Biochemist: What surface does this nanobody cover on its target, a cupin type-2 domain-containing protein from Bacilli?

The target sequence is: MVKTFYPKENQPFPNNPLPVLYYPKVVANLLNEPDPAQSVLDLFEKNDYTNGWVNGIFSYHHFHSNTHEVLACIAGKATVQLGGPDTQPYSFSEGDVLLLPAGVAHKKVAASQDFKIVGAYPEGLEPDMQKGKAANYESIKQAITSVQLPKKDPVEGANGAVANHWV

The starting nanobody is: DVQLVESGGGLVQAGGSLRLSCAASGFTVRDADMYWGRQAPGKGREWVSGIGGGSGSTAYASSVKGRFTISRDNAKNTLYLQMNNLKPEDTALYYCARIGPIGVDDFHYWGQGTQVTVSS

Folding the sequences together gives this model.
Amino acid sequence: MVKTFYPKENQPFPNNPLPVLYYPKVVANLLNEPDPAQSVLDLFEKNDYTNGWVNGIFSYHHFHSNTHEVLACIAGKATVQLGGPDTQPYSFSEGDVLLLPAGVAHKKVAASQDFKIVGAYPEGLEPDMQKGKAANYESIKQAITSVQLPKKDPVEGANGAVANHWV
Amino acid sequence: DVQLVESGGGLVQAGGSLRLSCAASGFTVRDADMYWGRQAPGKGREWVSGIGGGSGSTAYASSVKGRFTISRDNAKNTLYLQMNNLKPEDTALYYCARIGPIGVDDFHYWGQGTQVTVSS
């Protein structure tokens, strides 16, 4: 069951009125494949989320103003903050998927030594790096609102959680 | 019912030490992702240190790394924070918490906290 939550604007971090979509354990079966990272990237690519990578999450609050981002945890687990400072931390663990709207700040607070994720972007957009600056805040918010909604859900494809919740 | 009860706070001079305890009931500390947080007057909540369920992997905020040590006693179902070389900036209400998955509020619990006051 896909979960939603709405990180509020937390200046200088704009976040997004669209909800973060959390897909608990949705790729757990793919992690039994010989190349789990590639299996998850192939799922994302099938749904038009490309320009994929294998890495971790940065240990500072950041967001992308020009694209949405899907993340999957393929090993281990992390404690993450979503929406910037002074927010409640959450667990993000093996088999989980997060779809972050453009503008949603995220940070790895702690992680297991084997923590590993894959990430990808709708239409393979190249993400910018925003660390929450007061200068140009309103233009950054405007850029976020200009990001096109994806046509497909990264996991469920057409008529999935994106179609239901990103309205 | 999940309950977390913090203790061990108090008034201490800079450079001193305290050990905080968090007694848990309603779940097994060994299996849970848990953390210590703090809230200084007029400021937001700050994550201080965490310990992972099962493995017991630990992590620390940069402001406390090398001075604070998180640990647990699984037999007593209790989480600890050993705080050494305390600074006035460490003055805060300290609370322990169990971390839930994103968007699952029923697993996310906090204690009432214990006050730590560091005088110069």

Structural biologist: It covers several strands and adjoining loops, with a mix of hydrophobic, polar and charged side chains. All structures and binding effects here are computed, and none is tested experimentally. Numbering is sequential along each chain, not by an antibody scheme.

Biochemist: Each trial builds on the running best and is compared with it. What does the mutation Gly100Ser do to the starting design?

Structural biologist: Gly100, in CDR3, forms a backbone-to-backbone hydrogen bond with target Ser91. With serine, predicted binding is weaker. The variant has no reliable placement, so contacts cannot explain why.

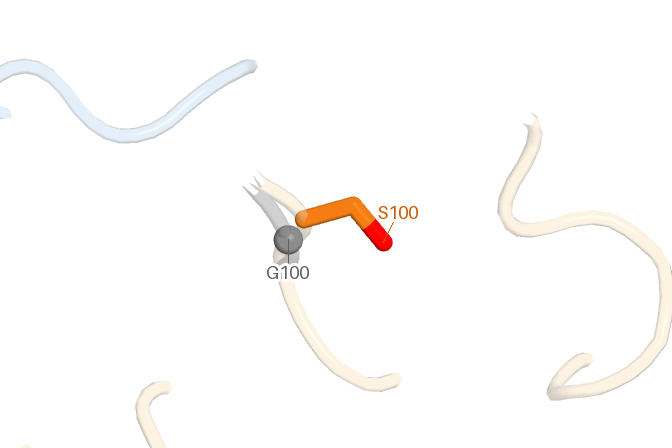
Gly100Ser, with the old side chain gray and the new one orange; target residues, blue in close-ups, are too distant to appear here. Here and below, any dashes link polar atoms that lie close in one sampled model; some don't hold up in repeat predictions, and the text doesn't count them.

Biochemist: And Ile102Ser?

Structural biologist: Ile102 in CDR3 rests against target Phe5, Tyr22, Leu82, Tyr90 and Leu98. The modelled interface deteriorates, leaving the pose uncertain. A small polar side chain probably covers this hydrophobic patch poorly.

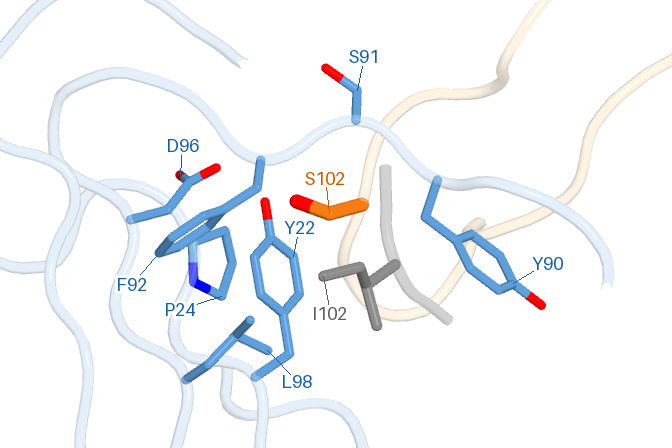
Ile102Ser laid onto the earlier pose, near target Tyr22, Tyr90 and Leu98.

Biochemist: What about Gly52Asp in CDR2?

Structural biologist: Gly52 only grazes target Lys77. Predicted affinity is essentially unchanged, so glycine stays. Asp52 forms a salt bridge with that lysine, but binder Ala59 loses contact with target Ala110, perhaps offsetting the gain.

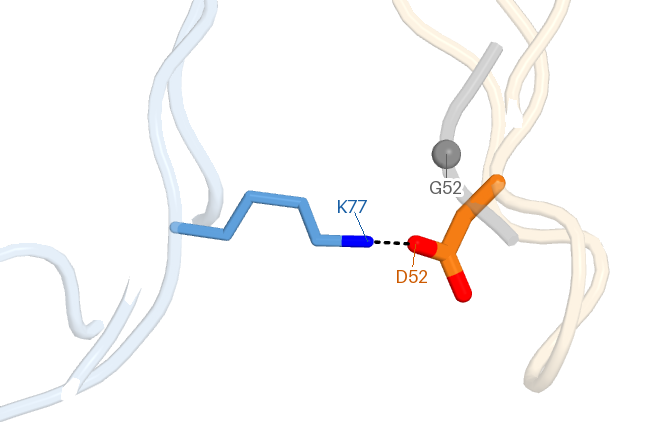
Gly52Asp beside target Lys77.

Biochemist: How does Ile99Tyr fare?

Structural biologist: Ile99 in CDR3 lies against target Tyr90 and Ser91. By the model, the variant is less likely to bind. Its placement is unclear, though an aromatic ring may be too bulky here.

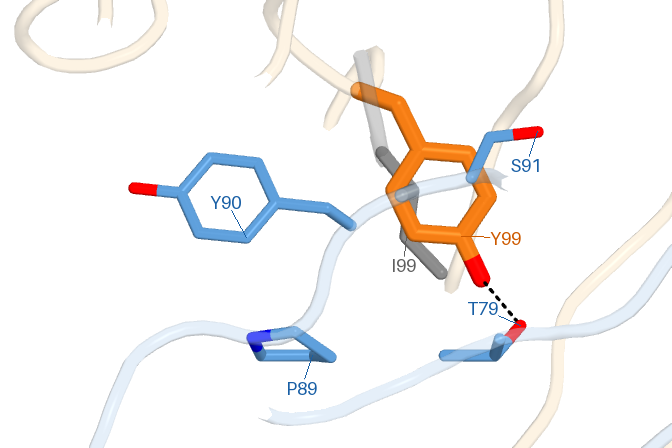
Ile99Tyr with target Thr79, Pro89, Tyr90 and Ser91.

Biochemist: And Gly103Leu, in the same loop?

Structural biologist: Gly103 just brushes target Tyr90. Predicted affinity decreases, and no dependable pose emerges. The loop may need glycine's small size or backbone freedom.

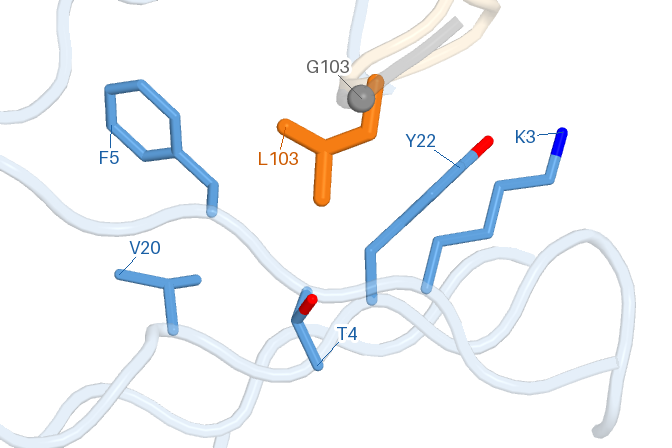
Gly103Leu near target Lys3, Phe5 and Tyr22.

Biochemist: What happens with Tyr35Trp/Gly100Arg/Pro101Asn?

Structural biologist: Tyr35 in CDR1 contacts target Pro89, Gly100 bonds to target Ser91, and Pro101 leans on target Tyr22. Together the mutations weaken predicted binding. Without a trustworthy pose or separate variants, I cannot single one out.

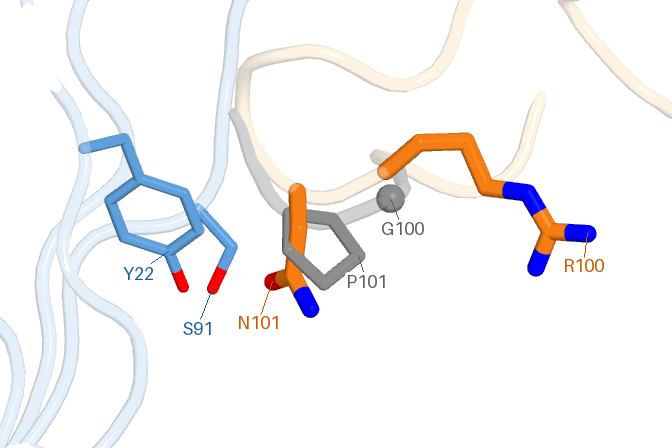
Pro101Asn and Gly100Arg with target Tyr22 and Ser91.

Biochemist: And Tyr35Ala/Gly53Ser/Ile102Leu?

Structural biologist: Tyr35 meets target Pro89, the Gly53 backbone in CDR2 hydrogen-bonds to target Lys77, and Ile102 covers the hydrophobic patch. Predicted binding is about the same, so the start remains the running best. Ala35 has no lasting contact, Ser53 bonds to the lysine, and Leu102 keeps the patch except target Leu98.

The pose also shifts. Binder Arg45 releases target Asp86, and binder Trp47 moves from target Val109 and Ala110 to Pro89. Binder Asp33 and Ser57 gain target Thr79 and Ala110, respectively, so gains and losses may cancel.

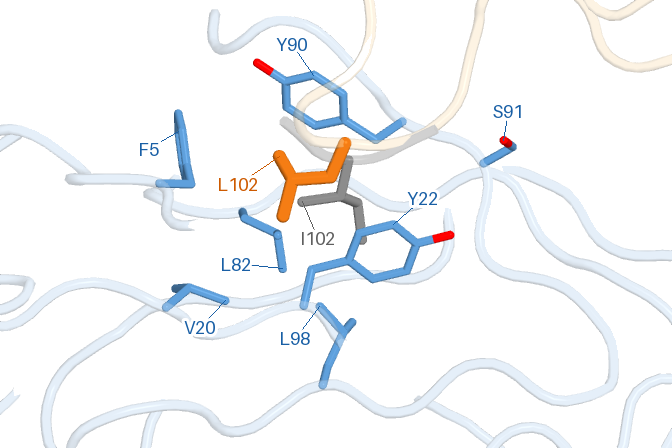
Ile102Leu among target Phe5, Tyr22, Leu82 and Tyr90.

Biochemist: What about Gly100Val/Ile102Pro/Phe107Asp?

Structural biologist: Within CDR3, Gly100 bonds to target Ser91, Ile102 occupies the patch, and Phe107 has no stable target contact. The modelled interface improves, and all three mutations carry forward. Val100 keeps the backbone bond, Pro102 touches the patch apart from target Leu98, and Asp107 stays unengaged. Binder Ile99 gains target Pro89, while binder Arg45 and Trp47 lose target Asp86 and Ala110, respectively. This trial alone cannot apportion the credit.

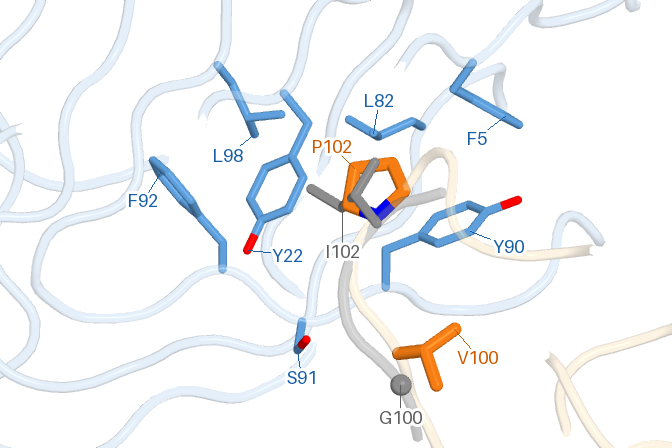
Ile102Pro and Gly100Val with target Phe5, Tyr22, Tyr90 and Ser91.

Biochemist: How does Asp33Glu/Gly52Ala/Asp105Leu compare with that design?

Structural biologist: Asp33 in CDR1 forms a salt bridge with target Lys77, Gly52 skims the same lysine, and Asp105 in CDR3 has no consistent partner. Predicted affinity decreases. Glu33 keeps the bridge, and neither Ala52 nor Leu105 engages the target, so the contacts offer no clear explanation.

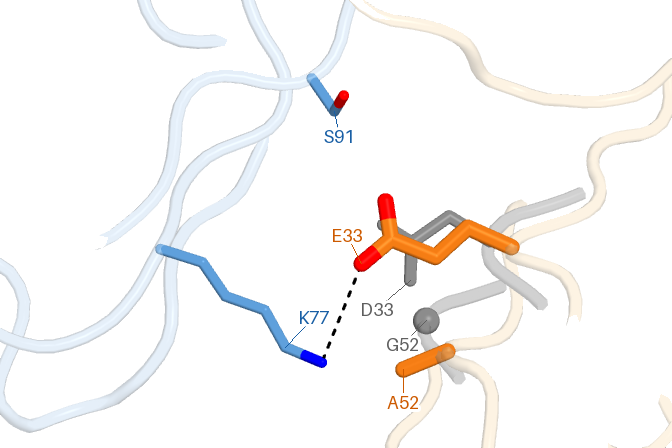
Asp33Glu and Gly52Ala near target Lys77 and Ser91.

Biochemist: And Gly52Arg/Gly53Tyr/Ile99Arg?

Structural biologist: Both glycines lie by target Lys77, while Ile99 contacts target Thr79, Pro89, Tyr90 and Ser91. Predicted binding is far weaker, with no credible pose. Crowding, repulsion from the lysine or a buried charge at binder position 99 could each contribute.

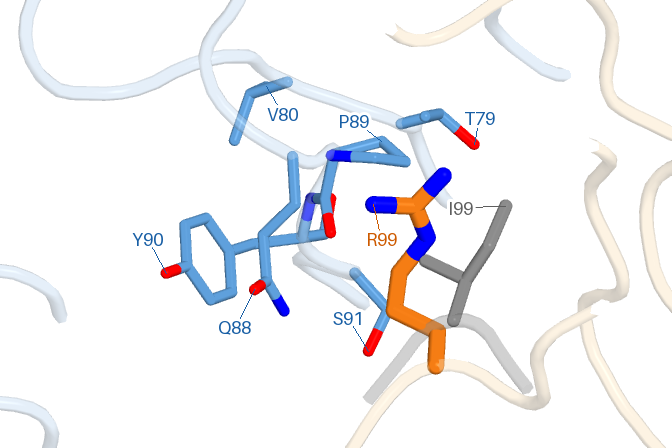
Ile99Arg laid onto the earlier pose, beside target Thr79, Pro89 and Tyr90.

Biochemist: What does Val100Gly do by itself?

Structural biologist: Val100 pairs with the backbone of target Ser91. Restoring glycine makes the modelled interface deteriorate, although that bond survives. Valine therefore helps in this background, possibly because its branched side chain favors an extended backbone.

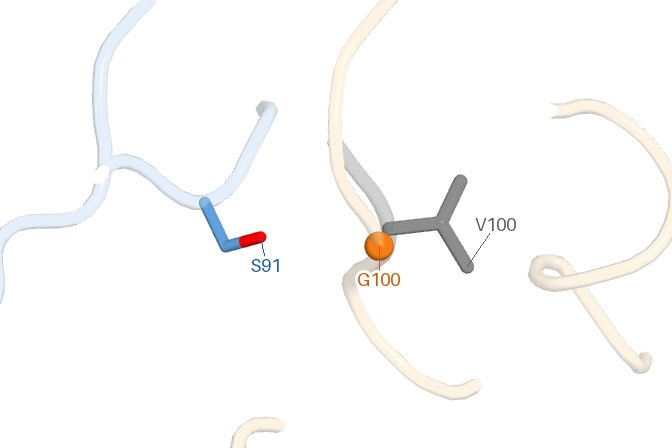
Val100Gly beside target Ser91.

Biochemist: And Ile99Leu?

Structural biologist: Ile99 sits against target Thr79, Pro89, Tyr90 and Ser91. Predicted affinity increases, making this the running best. Leu99 keeps those partners. In the binder's framework, Arg45 gains a salt bridge and a backbone hydrogen bond with target Asp86, and Trp47 regains target Ala110. Binder Gly53 loses its bond to target Lys77. Leucine's different branching may let the framework settle more favorably.

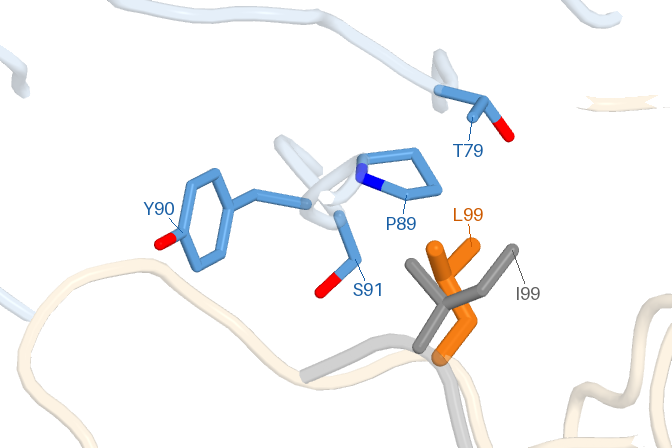
Ile99Leu with target Thr79, Pro89, Tyr90 and Ser91.

Biochemist: What happens with Ala59Lys/Leu99Gln/Val100Tyr?

Structural biologist: Ala59 in CDR2 lightly touches target Ala110, Leu99 has the partners just described, and Val100 bonds to target Ser91. The model makes this variant much less likely to bind and cannot place it reliably. Polar glutamine may disrupt the packing, though either of the other mutations could also be responsible.

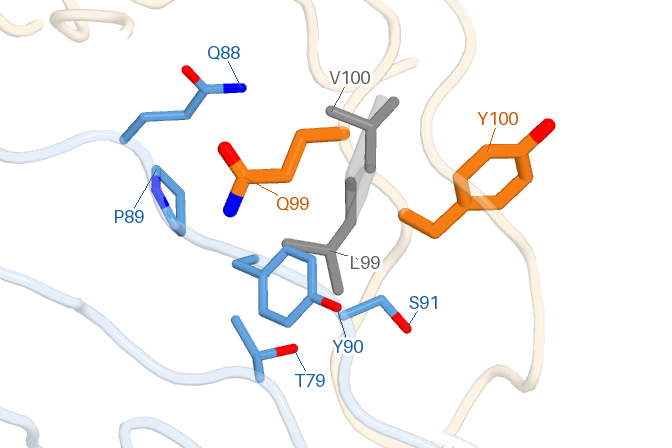
Leu99Gln and Val100Tyr near target Pro89, Tyr90 and Ser91.

Biochemist: How about Pro102Ile?

Structural biologist: Pro102 contacts target Phe5, Tyr22, Leu82 and Tyr90. Predicted binding is weaker with isoleucine, even though it also reaches target Leu98. Proline's ring restricts the backbone, and holding the loop in shape may matter more than extra reach.

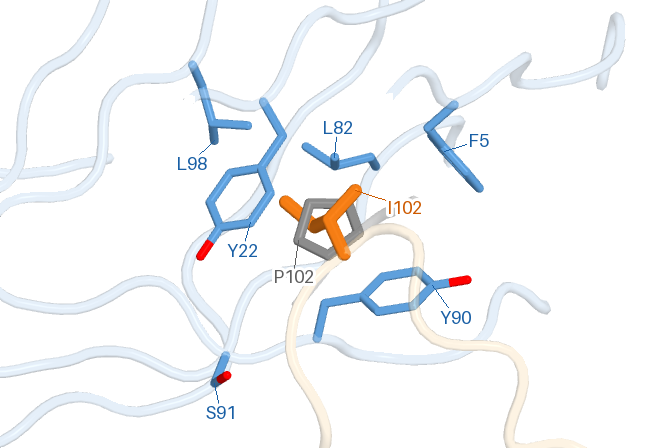
Pro102Ile among target Phe5, Tyr22, Tyr90 and Leu98.

Biochemist: And Tyr35Val?

Structural biologist: Tyr35 rests on target Pro89. The modelled interface deteriorates sharply. Val35 makes no persistent contact, and binder Arg45 loses its hold on target Asp86. Ring packing against proline may support this particular pose. The earlier alanine here was tolerated, but it came with other mutations and a shifted pose.

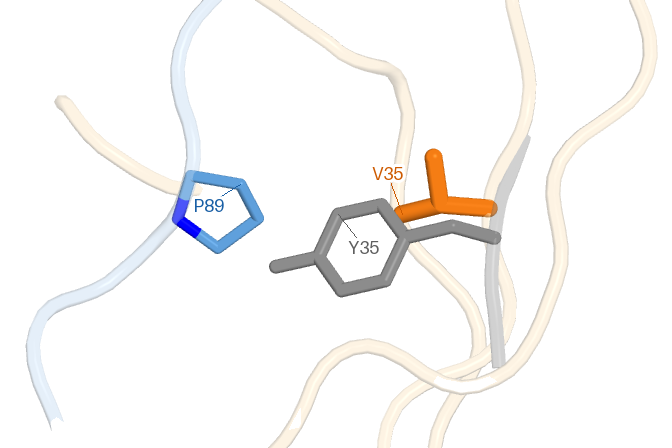
Tyr35Val beside target Pro89.

Biochemist: What does Asp33Val do?

Structural biologist: Asp33 pairs its negative charge with target Lys77. Predicted affinity decreases. Val33 finds no stable partner, and binder Pro102 loses target Phe5. The missing salt bridge is the likely cause.

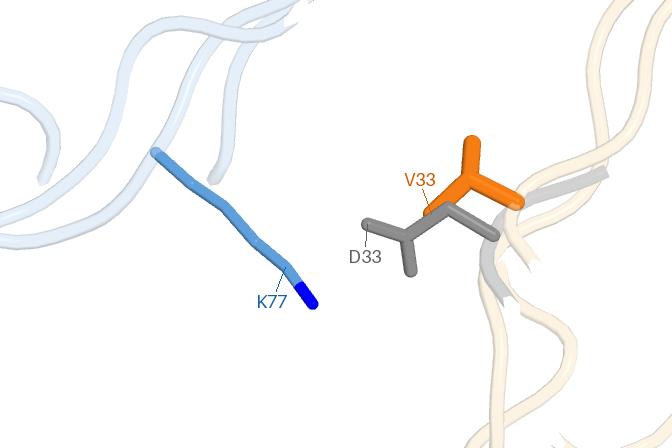
Asp33Val beside target Lys77.

Biochemist: And Val104Tyr?

Structural biologist: Val104 in CDR3 has no sustained contact with the target. Predicted binding is stronger, and the mutation is kept. Tyr104 lies against target Lys3 and Tyr22. Binder Asp105 now hydrogen-bonds to target Gln88 and Tyr90 and packs against the latter, while binder Pro102 loses target Phe5. The larger ring probably reaches surface that valine cannot, and may help position its neighbor.

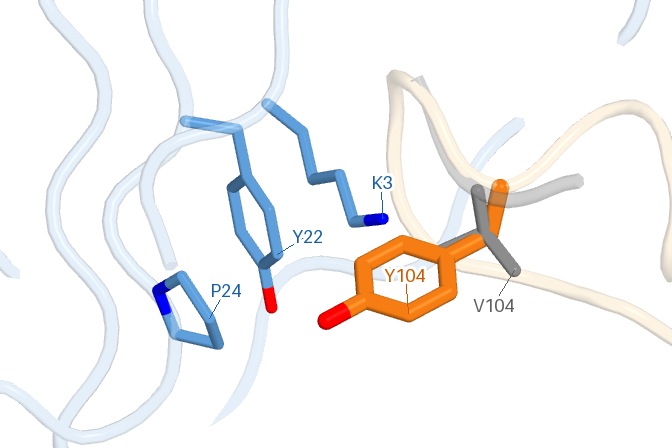
Val104Tyr with target Lys3, Tyr22 and Pro24.

Biochemist: Which design is best overall?

Structural biologist: The one carrying Ile99Leu/Gly100Val/Ile102Pro/Val104Tyr/Phe107Asp. Its predicted binding is far stronger than the start's, and its interface is modelled with confidence.

Its sequence is: DVQLVESGGGLVQAGGSLRLSCAASGFTVRDADMYWGRQAPGKGREWVSGIGGGSGSTAYASSVKGRFTISRDNAKNTLYLQMNNLKPEDTALYYCARLVPPGYDDDHYWGQGTQVTVSS

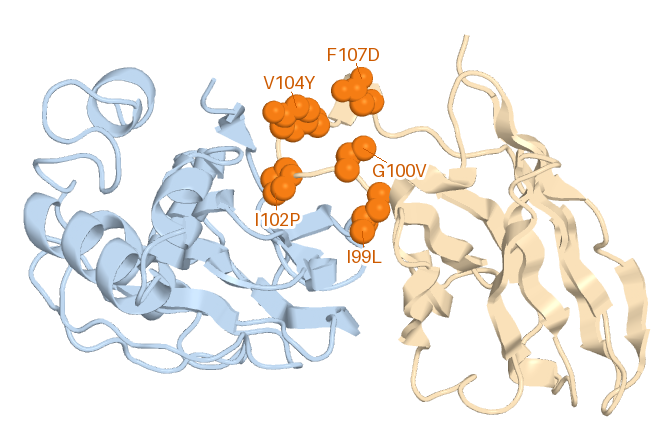
The whole final complex, with the target pale blue, the binder pale orange and side chains that differ from the start as orange spheres.

Biochemist: So what does this target want from a binder?

Structural biologist: The predictions favor a CDR3 that combines hydrophobic packing with backbone pairing. That means leucine at 99 against target Thr79 and Pro89 through Ser91, valine at 100 bonding through its backbone to target Ser91, proline at 102 on the hydrophobic patch, and tyrosine at 104 reaching target Lys3 and Tyr22. Binder Pro101 adds packing, while polar Asp105 and His108 hydrogen-bond to target Gln88. The contribution of binder Asp107 remains unknown.

Outside that loop, they favor an acidic residue at 33 facing target Lys77 and tyrosine at 35 on target Pro89. In the best model, framework Arg45 pairs with target Asp86, and framework Trp47 covers target Pro89, Val109 and Ala110.

They disfavor serine at binder positions 100 or 102, tyrosine at 99, leucine in place of Gly103, and valine at 33 or 35. Charged or polar residues at 99, and bulky ones at 52, 53 or 100, also look unfavorable, though that evidence comes only from combined mutations.